Designing a minibinder against a pyridoxamine 5'-phosphate oxidase domain protein

The starting design is a helical minibinder of 70 residues that rests two helices and their connecting loop against its target, a pyridoxamine 5'-phosphate oxidase N-terminal domain-containing protein from Actinomycetota. All structures and binding outcomes here come from prediction rather than measurement.

Target sequence: MAETIIPESHHDLVTSSTVALSTLNDDGTIQTTAVWVLLDDDGVLRTSLAKGRVKYNNLVARPTATLFAIAPDDPFHTLEVRANVDIVDDDPERTFMSRLIATYGRTLESMASQAAEDRVVVSLNPIRVRHT

Starting binder sequence: GEEEELEREFDEVLDKLEPYAFDSDDNPALGFMIEAARRRAKRKKEPNYAKTLRKSLKAFRKLLKELRAK

Predicted complex (target, then binder):
């Protein structure tokens, strides 16, 4: 029913969580990788990507993604989000990266190599949500 | 005891691996692997807990060495 809304009961799966993110390659195949995500302070689901990643190039060319999460200790607590993607082509002062990694107890200093990469902020705007 | 020290070493290796899980292409499951490893409380009640933990520690140390060599 509420196909474009992530239910509150499942916010735990996208708040400071590792999820599977699937993007479309140029050849029509799918790349699936684990990434960190944050349901940000304004209610928007976001992730941080470096410009050198295959998934970054995929999203620039084809701005759709599917996110999948399953609670590690509950096989009946799952979430799939199909999304359109918006990219901000920078993360000035790594302000977004700082918010995301803080939820893992990390600082920019502790992740300096990742902070030094050219990074973007990806917003995932749900177009279809499925859950159990 | 010996298990407490082993657990500390295990957490230290996972802490060093964690930045590589941020958005990697090359290690698609790493974030999930680290999260599963941290949930080791379930394994404390299994036979051979310490042996299993040592085996996992060896595997994660090898992975860390490989990631740092890139």
């Amino acid at each position: 029913m509420a196909e474009t809304i992530i239910p509150e009961s499942h916010h735990d799966l996208v708040t400071s969580s590792t999820v599977a993110l699937s993007t479309l390659n140029d050849d029509g195949t799918i790349q699936t990788t684990a990434v960190w995500v944050l349901l940000d302070d304004d209610g928007v689901l976001r992730t941080s990507l470096a410009k050198g990643r295959v998934k970054y190039n995929n999203l620039v060319a084809r701005p759709t993604a599917t996110l999948f999460a399953i609670a590690p200790d509950d096989p009946f607590h799952t979430l799939e989000v199909r999304a359109n993607v918006d990219i901000v082509d920078d993360d000035p002062e790594r302000t977004f990266m700082s918010r995301l990694i803080a939820t893992y107890g990390r600082t920019l200093e502790s992740m300096a190599s990742q902070a030094a990469e050219d990074r973007v902020v990806v917003s995932l705007n749900p177009i279809r949500v499925r859950h159990t | 005891g010996e298990e407490e020290e082993l657990e500390r070493e295990f957490d230290e290796v996972l802490d060093k691996l964690e930045p590589y899980a941020f958005d990697s292409d090359d290690n698609p499951a790493l974030g999930f692997m680290i999260e599963a490893a941290r949930r080791r409380a379930k394994r404390k009640k299994e036979p051979n807990y310490a042996k299993t933990l040592r085996k996992s520690l060896k595997a994660f140390r090898k992975l860390l060495k490989e990631l740092r060599a890139k």

On binder helix 1, E18 pairs with target R106, and F22 occupies a largely hydrophobic pocket around target W36, M97, L100, I101 and M111. In the binder's loop, D23 and D25 face a basic patch formed by target R53, K55 and R119, while P28 lies against a target strand. On helix 2, F32 covers target T18, V19, A20 and A34, E35 hydrogen-bonds to target T18, and R39 pairs with target D73. Every mutation is made in the binder, starting from the running best.

1. Relative to the starting design, E18N with D25A is predicted to bind worse. N18 still touches target W36 but loses the salt bridge to R106. A25 gives up hydrogen bonds to target Q31 and the V54 backbone, along with the salt bridge to K55. Both mutations remove an acid from a basic partner, so either could account for the loss.

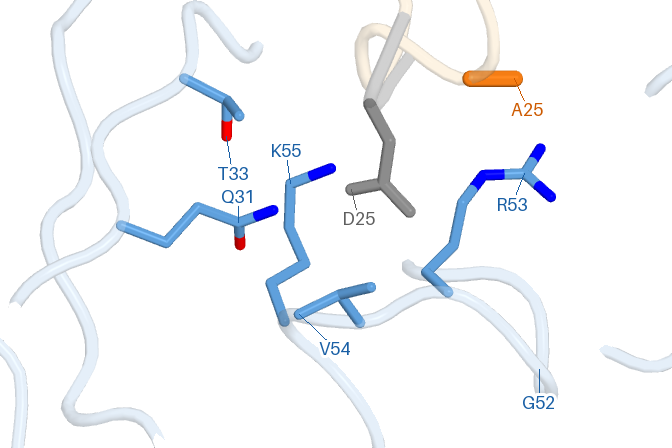
D25A is shown near target Q31, R53, V54 and K55, with the old side chain gray, the new one orange and target residues blue. In every panel, a dashed line is a polar contact in that particular model; the text counts only contacts that most of the models share.

2. If P19Y and P28N are applied, predicted binding falls sharply, and no reliable pose emerges. P19 only grazes the target, whereas P28 rests on target T33 and shares a backbone hydrogen bond with A34. Losing the prolines may loosen the shape that presents the loop.

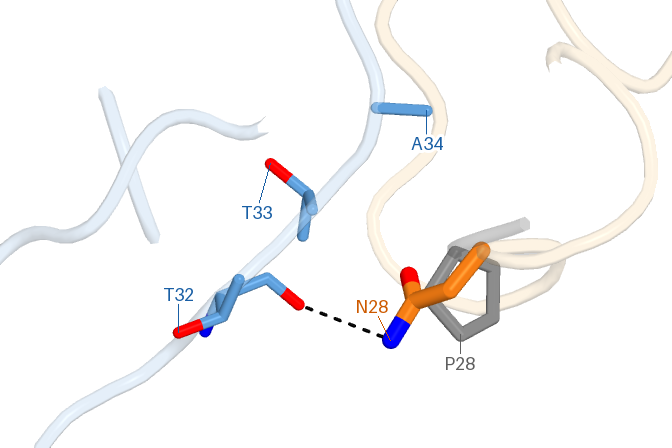
P28N is shown beside target T32, T33 and A34.

3. If D23L and P28Q go ahead, the running best is expected to remain much the better binder. The variant cannot be placed with confidence. D23 normally forms salt bridges with target R53 and R119 and a hydrogen bond to the A50 backbone, none of which a leucine side chain can supply. The lost proline may add to the damage.

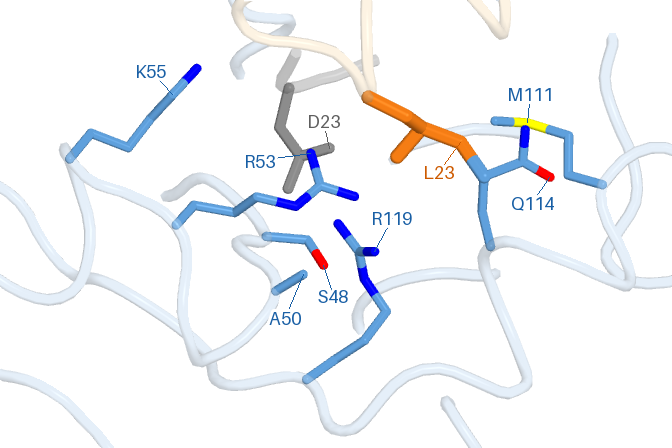
D23L is shown among target A50, R53, K55 and R119.

4. Relative to the running best, E18D with D23Q is predicted to bind far worse. With no dependable pose, the reasoning rests on the old contacts. Aspartate keeps the charge at position 18 but may fall short of target R106, and glutamine at 23 offers no charge to target R53 and R119.

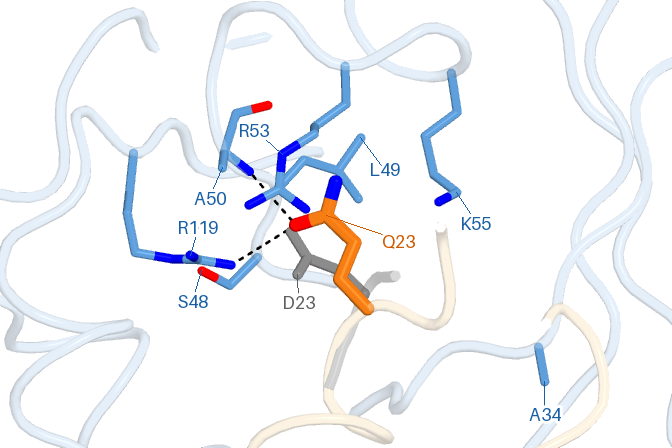
D23Q is shown with target L49, A50, R53 and R119.

5. With D23S and P28N applied, computed binding drops steeply, leaving the binder's placement uncertain. Serine is small and polar, but it cannot replace the salt bridges of D23. Asparagine also lacks the ring that P28 sets against target T33.

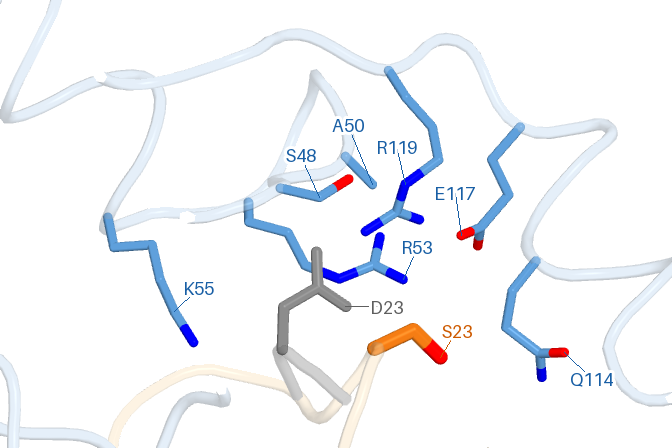
D23S is shown near target A50, R53, K55 and R119.

6. If F22L and D23Q go ahead, the running best keeps a wide lead in predicted binding. No convincing complex appears. Leucine brings less bulk to the pocket by target W36, but because the neighboring acid disappears too, this variant says little about leucine itself.

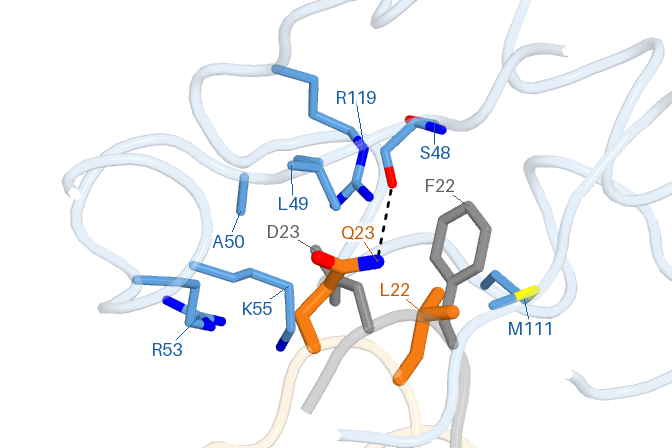
F22L and D23Q are shown with target R53, K55, M111 and R119.

7. Relative to the running best, E35Q with A37G is predicted to bind better. Where E35 hydrogen-bonds to target T18, Q35 bonds to target S17 and the T18 backbone and lies against T18 and P72. A neutral amide, able to donate as well as accept hydrogen bonds, may suit this edge. Position 37 has no lasting target contact before or after, though it could act indirectly. Both mutations are carried forward.

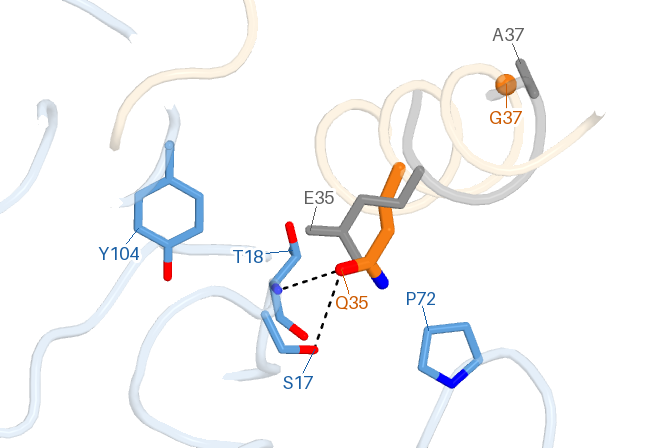
E35Q and A37G are shown with target S17, T18 and P72.

8. If S24Q and R38Y are applied, modelled binding goes down a long way. Q24 preserves the backbone hydrogen bond to target K55, and Y38 removes a positive charge from beside target R106 while scarcely reaching it. Binder Q35 loses its hydrogen bonds, but the contacts do not readily explain so large a decline.

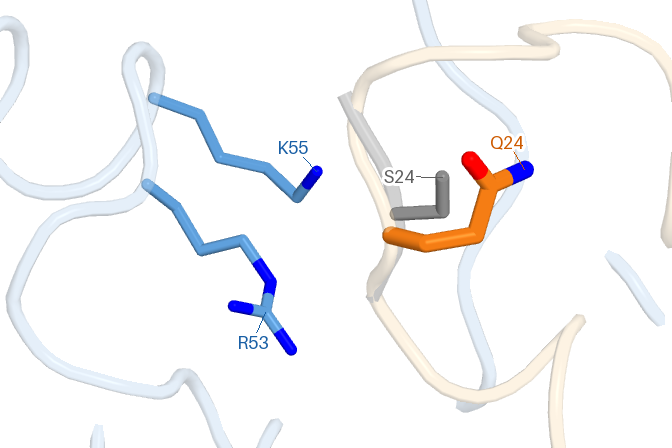
S24Q is shown beside target R53 and K55.

9. If F22M and R61K go ahead, the running best is predicted to be outperformed. M22 keeps contact with target W36, M97, L100, M111 and Q114, lets go of I101 and R119, and adds a backbone-to-backbone hydrogen bond with W36. Binder P19 settles against target R106 and M111, and binder D15 exchanges its salt bridge with R106 for a backbone hydrogen bond. Flexible methionine may let helix 1 seat better, although binder Q35 loses its hydrogen bonds. Position 61 makes no steady contact. Both mutations join the running best.

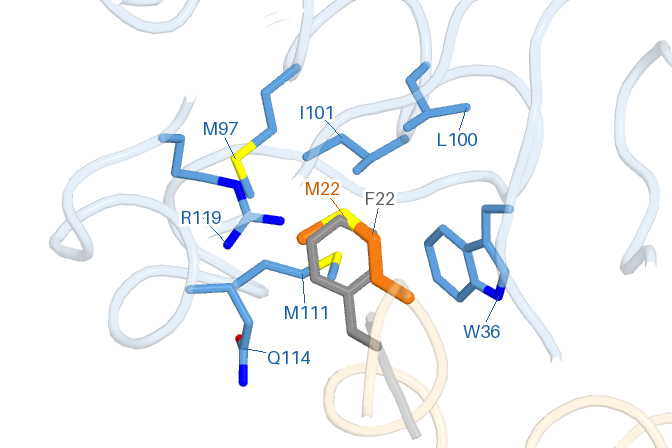
F22M is shown among target W36, M97, L100, I101 and M111.

10. Relative to the running best, E2D with E18I is expected to bind worse. Position 2 stays off the interface. I18 touches target W36 and R106 but cannot form the salt bridge, and binder K42 loses its pairing with target D73. Nonpolar contact seems a poor substitute for the charge at 18.

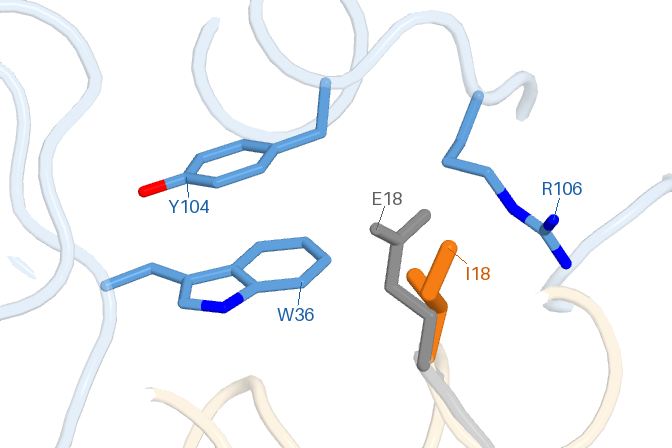
E18I is shown with target W36, Y104 and R106.

11. If A29G and G31L are applied, predicted binding stays roughly flat. Position 29 has no steady contact either way, while L31 reaches target A34, V35 and W36, filling space that glycine leaves open. Binder P19 meanwhile comes away from target R106 and M111, perhaps cancelling the benefit. Neither mutation is kept.

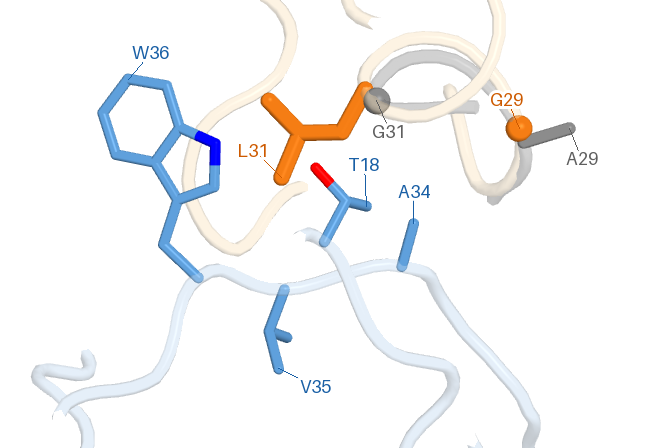
G31L and A29G are shown with target T18, A34, V35 and W36.

12. If E18I and A41L go ahead, the running best remains the better predicted binder. L41, like the alanine before it, does not engage the target. The salt bridges from binder position 18 to target R106 and from binder K42 to target D73 again disappear. The same result with a different companion mutation strengthens the case against I18.

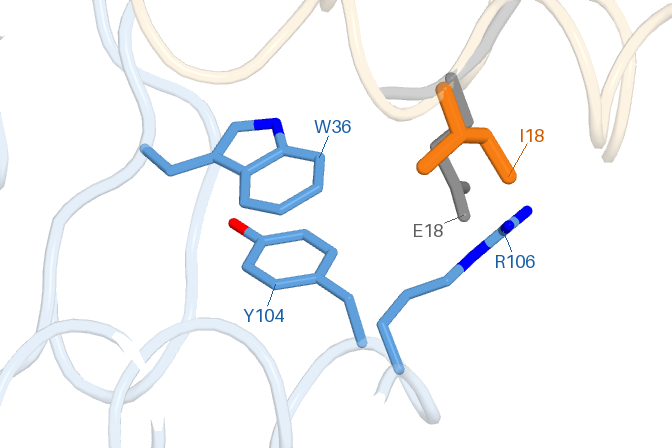
E18I is shown beside target W36, Y104 and R106.

13. Relative to the running best, E18Q with D23S is predicted to bind much worse. Q18 stays on target W36 but offers R106 a hydrogen bond in place of a salt bridge. S23 hydrogen-bonds to target K55, abandoning the network with L49, A50, R53 and R119. Polarity without charge appears insufficient for this basic surface.

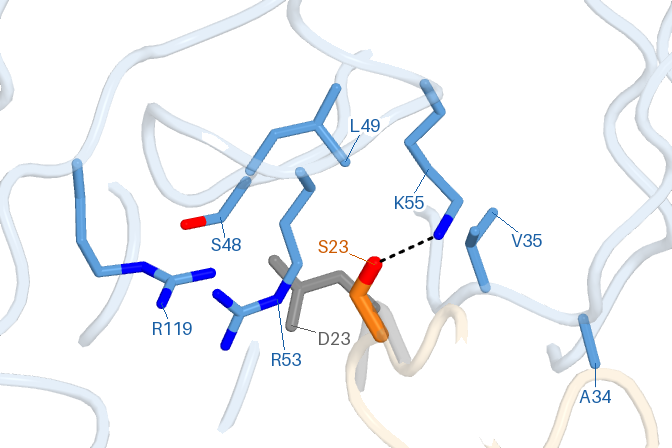
D23S is shown among target L49, R53, K55 and R119.

14. With M22E and D25I applied, expected binding falls heavily, and no trustworthy pose is found. This pair puts a charge where the target offers a hydrophobic pocket, and a hydrocarbon where D25 makes polar contacts with target Q31, V54 and K55. Both are plausible mismatches.

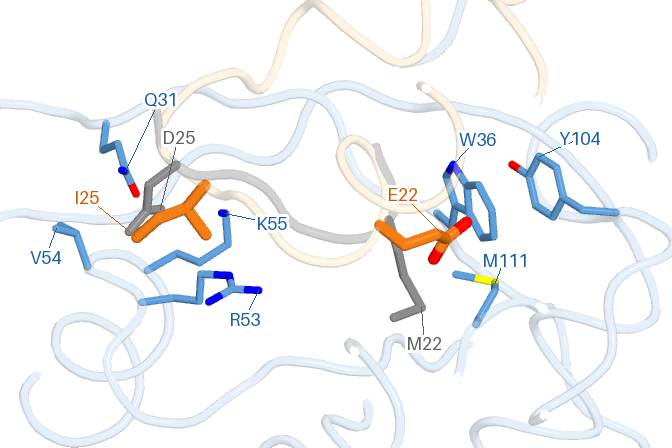
M22E and D25I are laid onto the earlier design's pose near target Q31, W36, K55 and M111.

15. If E18L and D23K go ahead, the running best is computed to be by far the better binder. The variant's position on the target is unresolved. Leucine cannot pair with the charge of target R106, and lysine at 23 would probably be repelled by target R53 and R119.

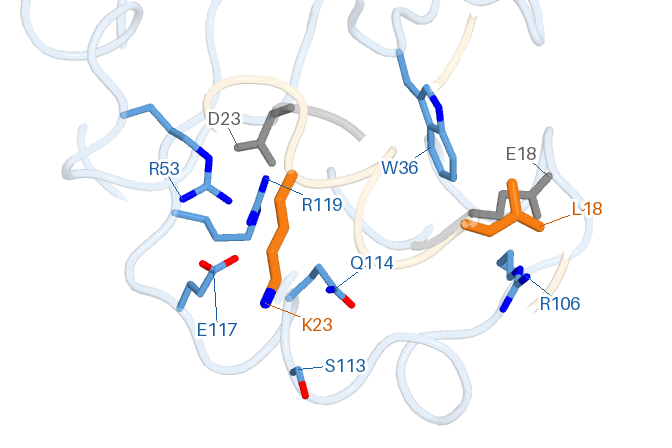
D23K and E18L are laid onto the earlier design's pose near target W36, R53, R106 and R119.

16. Relative to the running best, P19V with M22N is predicted to bind far worse. V19 loses proline's contacts with target R106 and M111. N22 gains a hydrogen bond to target R119 but no longer reaches W36, M97 or L100, suggesting that a short polar side chain leaves the pocket poorly filled.

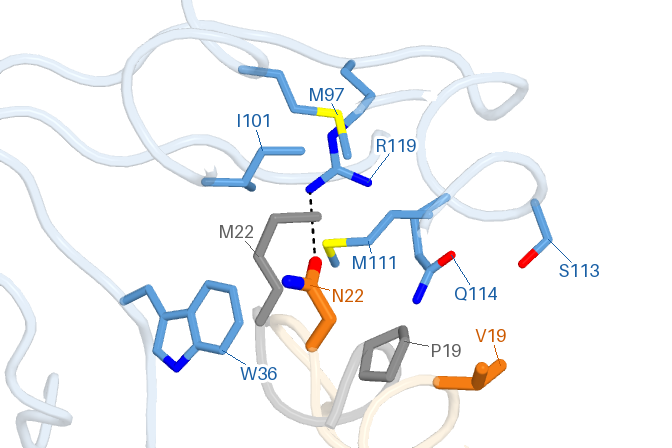
M22N and P19V are shown with target W36, M111, Q114 and R119.

17. If M22I and R39Y are applied, modelled binding goes down. I22 retains the backbone hydrogen bond to target W36 but misses M97 and Q114, perhaps because its branched chain has less reach. Y39 touches target D73 without arginine's salt bridge, and binder K42 also loses hold of D73. Either site could be responsible.

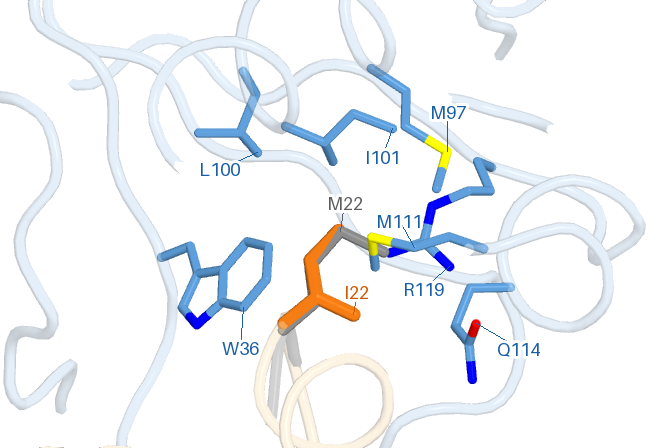
M22I is shown among target W36, M97, L100, M111 and Q114.

18. If G1M and M22F go ahead, the running best stays far ahead in predicted binding. Position 1 makes no lasting contact. F22 recovers target I101 and R119 but forfeits the backbone hydrogen bond to W36, while binder P19 leaves target R106 and M111. This reverses the helix 1 changes of variant 9 and supports a preference for methionine, though an effect of G1M cannot be excluded.

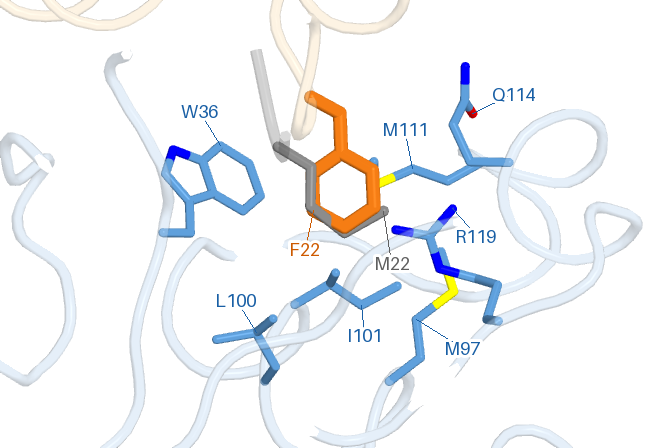
M22F is shown among target W36, I101, M111 and R119.

19. Relative to the running best, A21G with R39V is predicted to bind worse. G21 trades alanine's packing against target W36 for a backbone hydrogen bond, and binder M22 loses contact with target L100. V39 still meets target P72 but cannot pair with D73. Looser packing and the missing charge may both contribute.

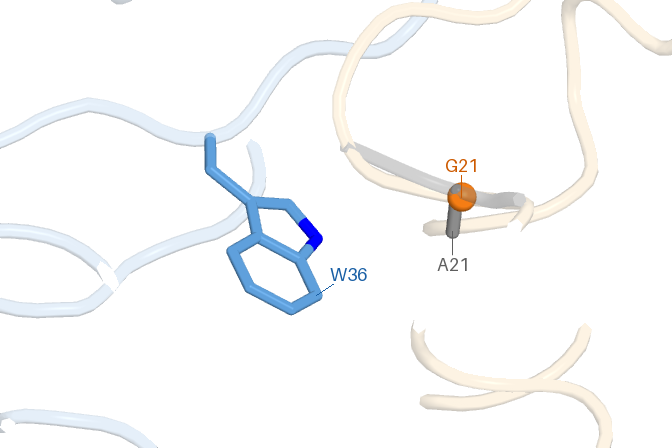
A21G is shown beside target W36.

The overall best design is variant 9, which carries F22M, E35Q, A37G and R61K. It is predicted to bind far better than the starting design, and its interface is modelled with confidence.

Final binder sequence: GEEEELEREFDEVLDKLEPYAMDSDDNPALGFMIQAGRRRAKRKKEPNYAKTLRKSLKAFKKLLKELRAK

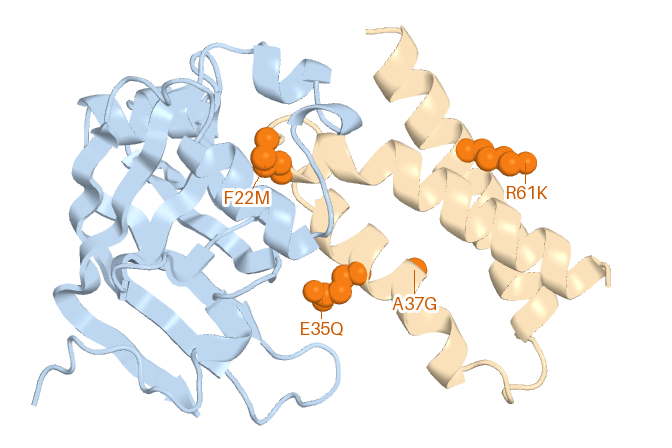
The whole final complex is shown with the target pale blue, the binder pale orange and the side chains that differ from the start as orange spheres.

Against this target, the predictions favor a hydrophobic anchor flanked by acids. Binder position 22 does best with long, flexible methionine in the pocket by target W36, supported by binder P19 and A21. Binder D23 and D25 complement the patch of target R53, K55 and R119, and binder E18 pairs with target R106. Binder P28 and F32 cover the target's strands, although F32 is never varied. On helix 2, the favored design places neutral Q35 by target P72, and basic R39 and K42 by target D73.

The predictions argue against neutralizing or reversing the acids at binder positions 18, 23 and 25, putting a polar or charged residue at 22, replacing the interface prolines, or removing the charge at 39. Because every variant changes two residues, these preferences are inferences, firmest where the same pattern recurs with different companion mutations.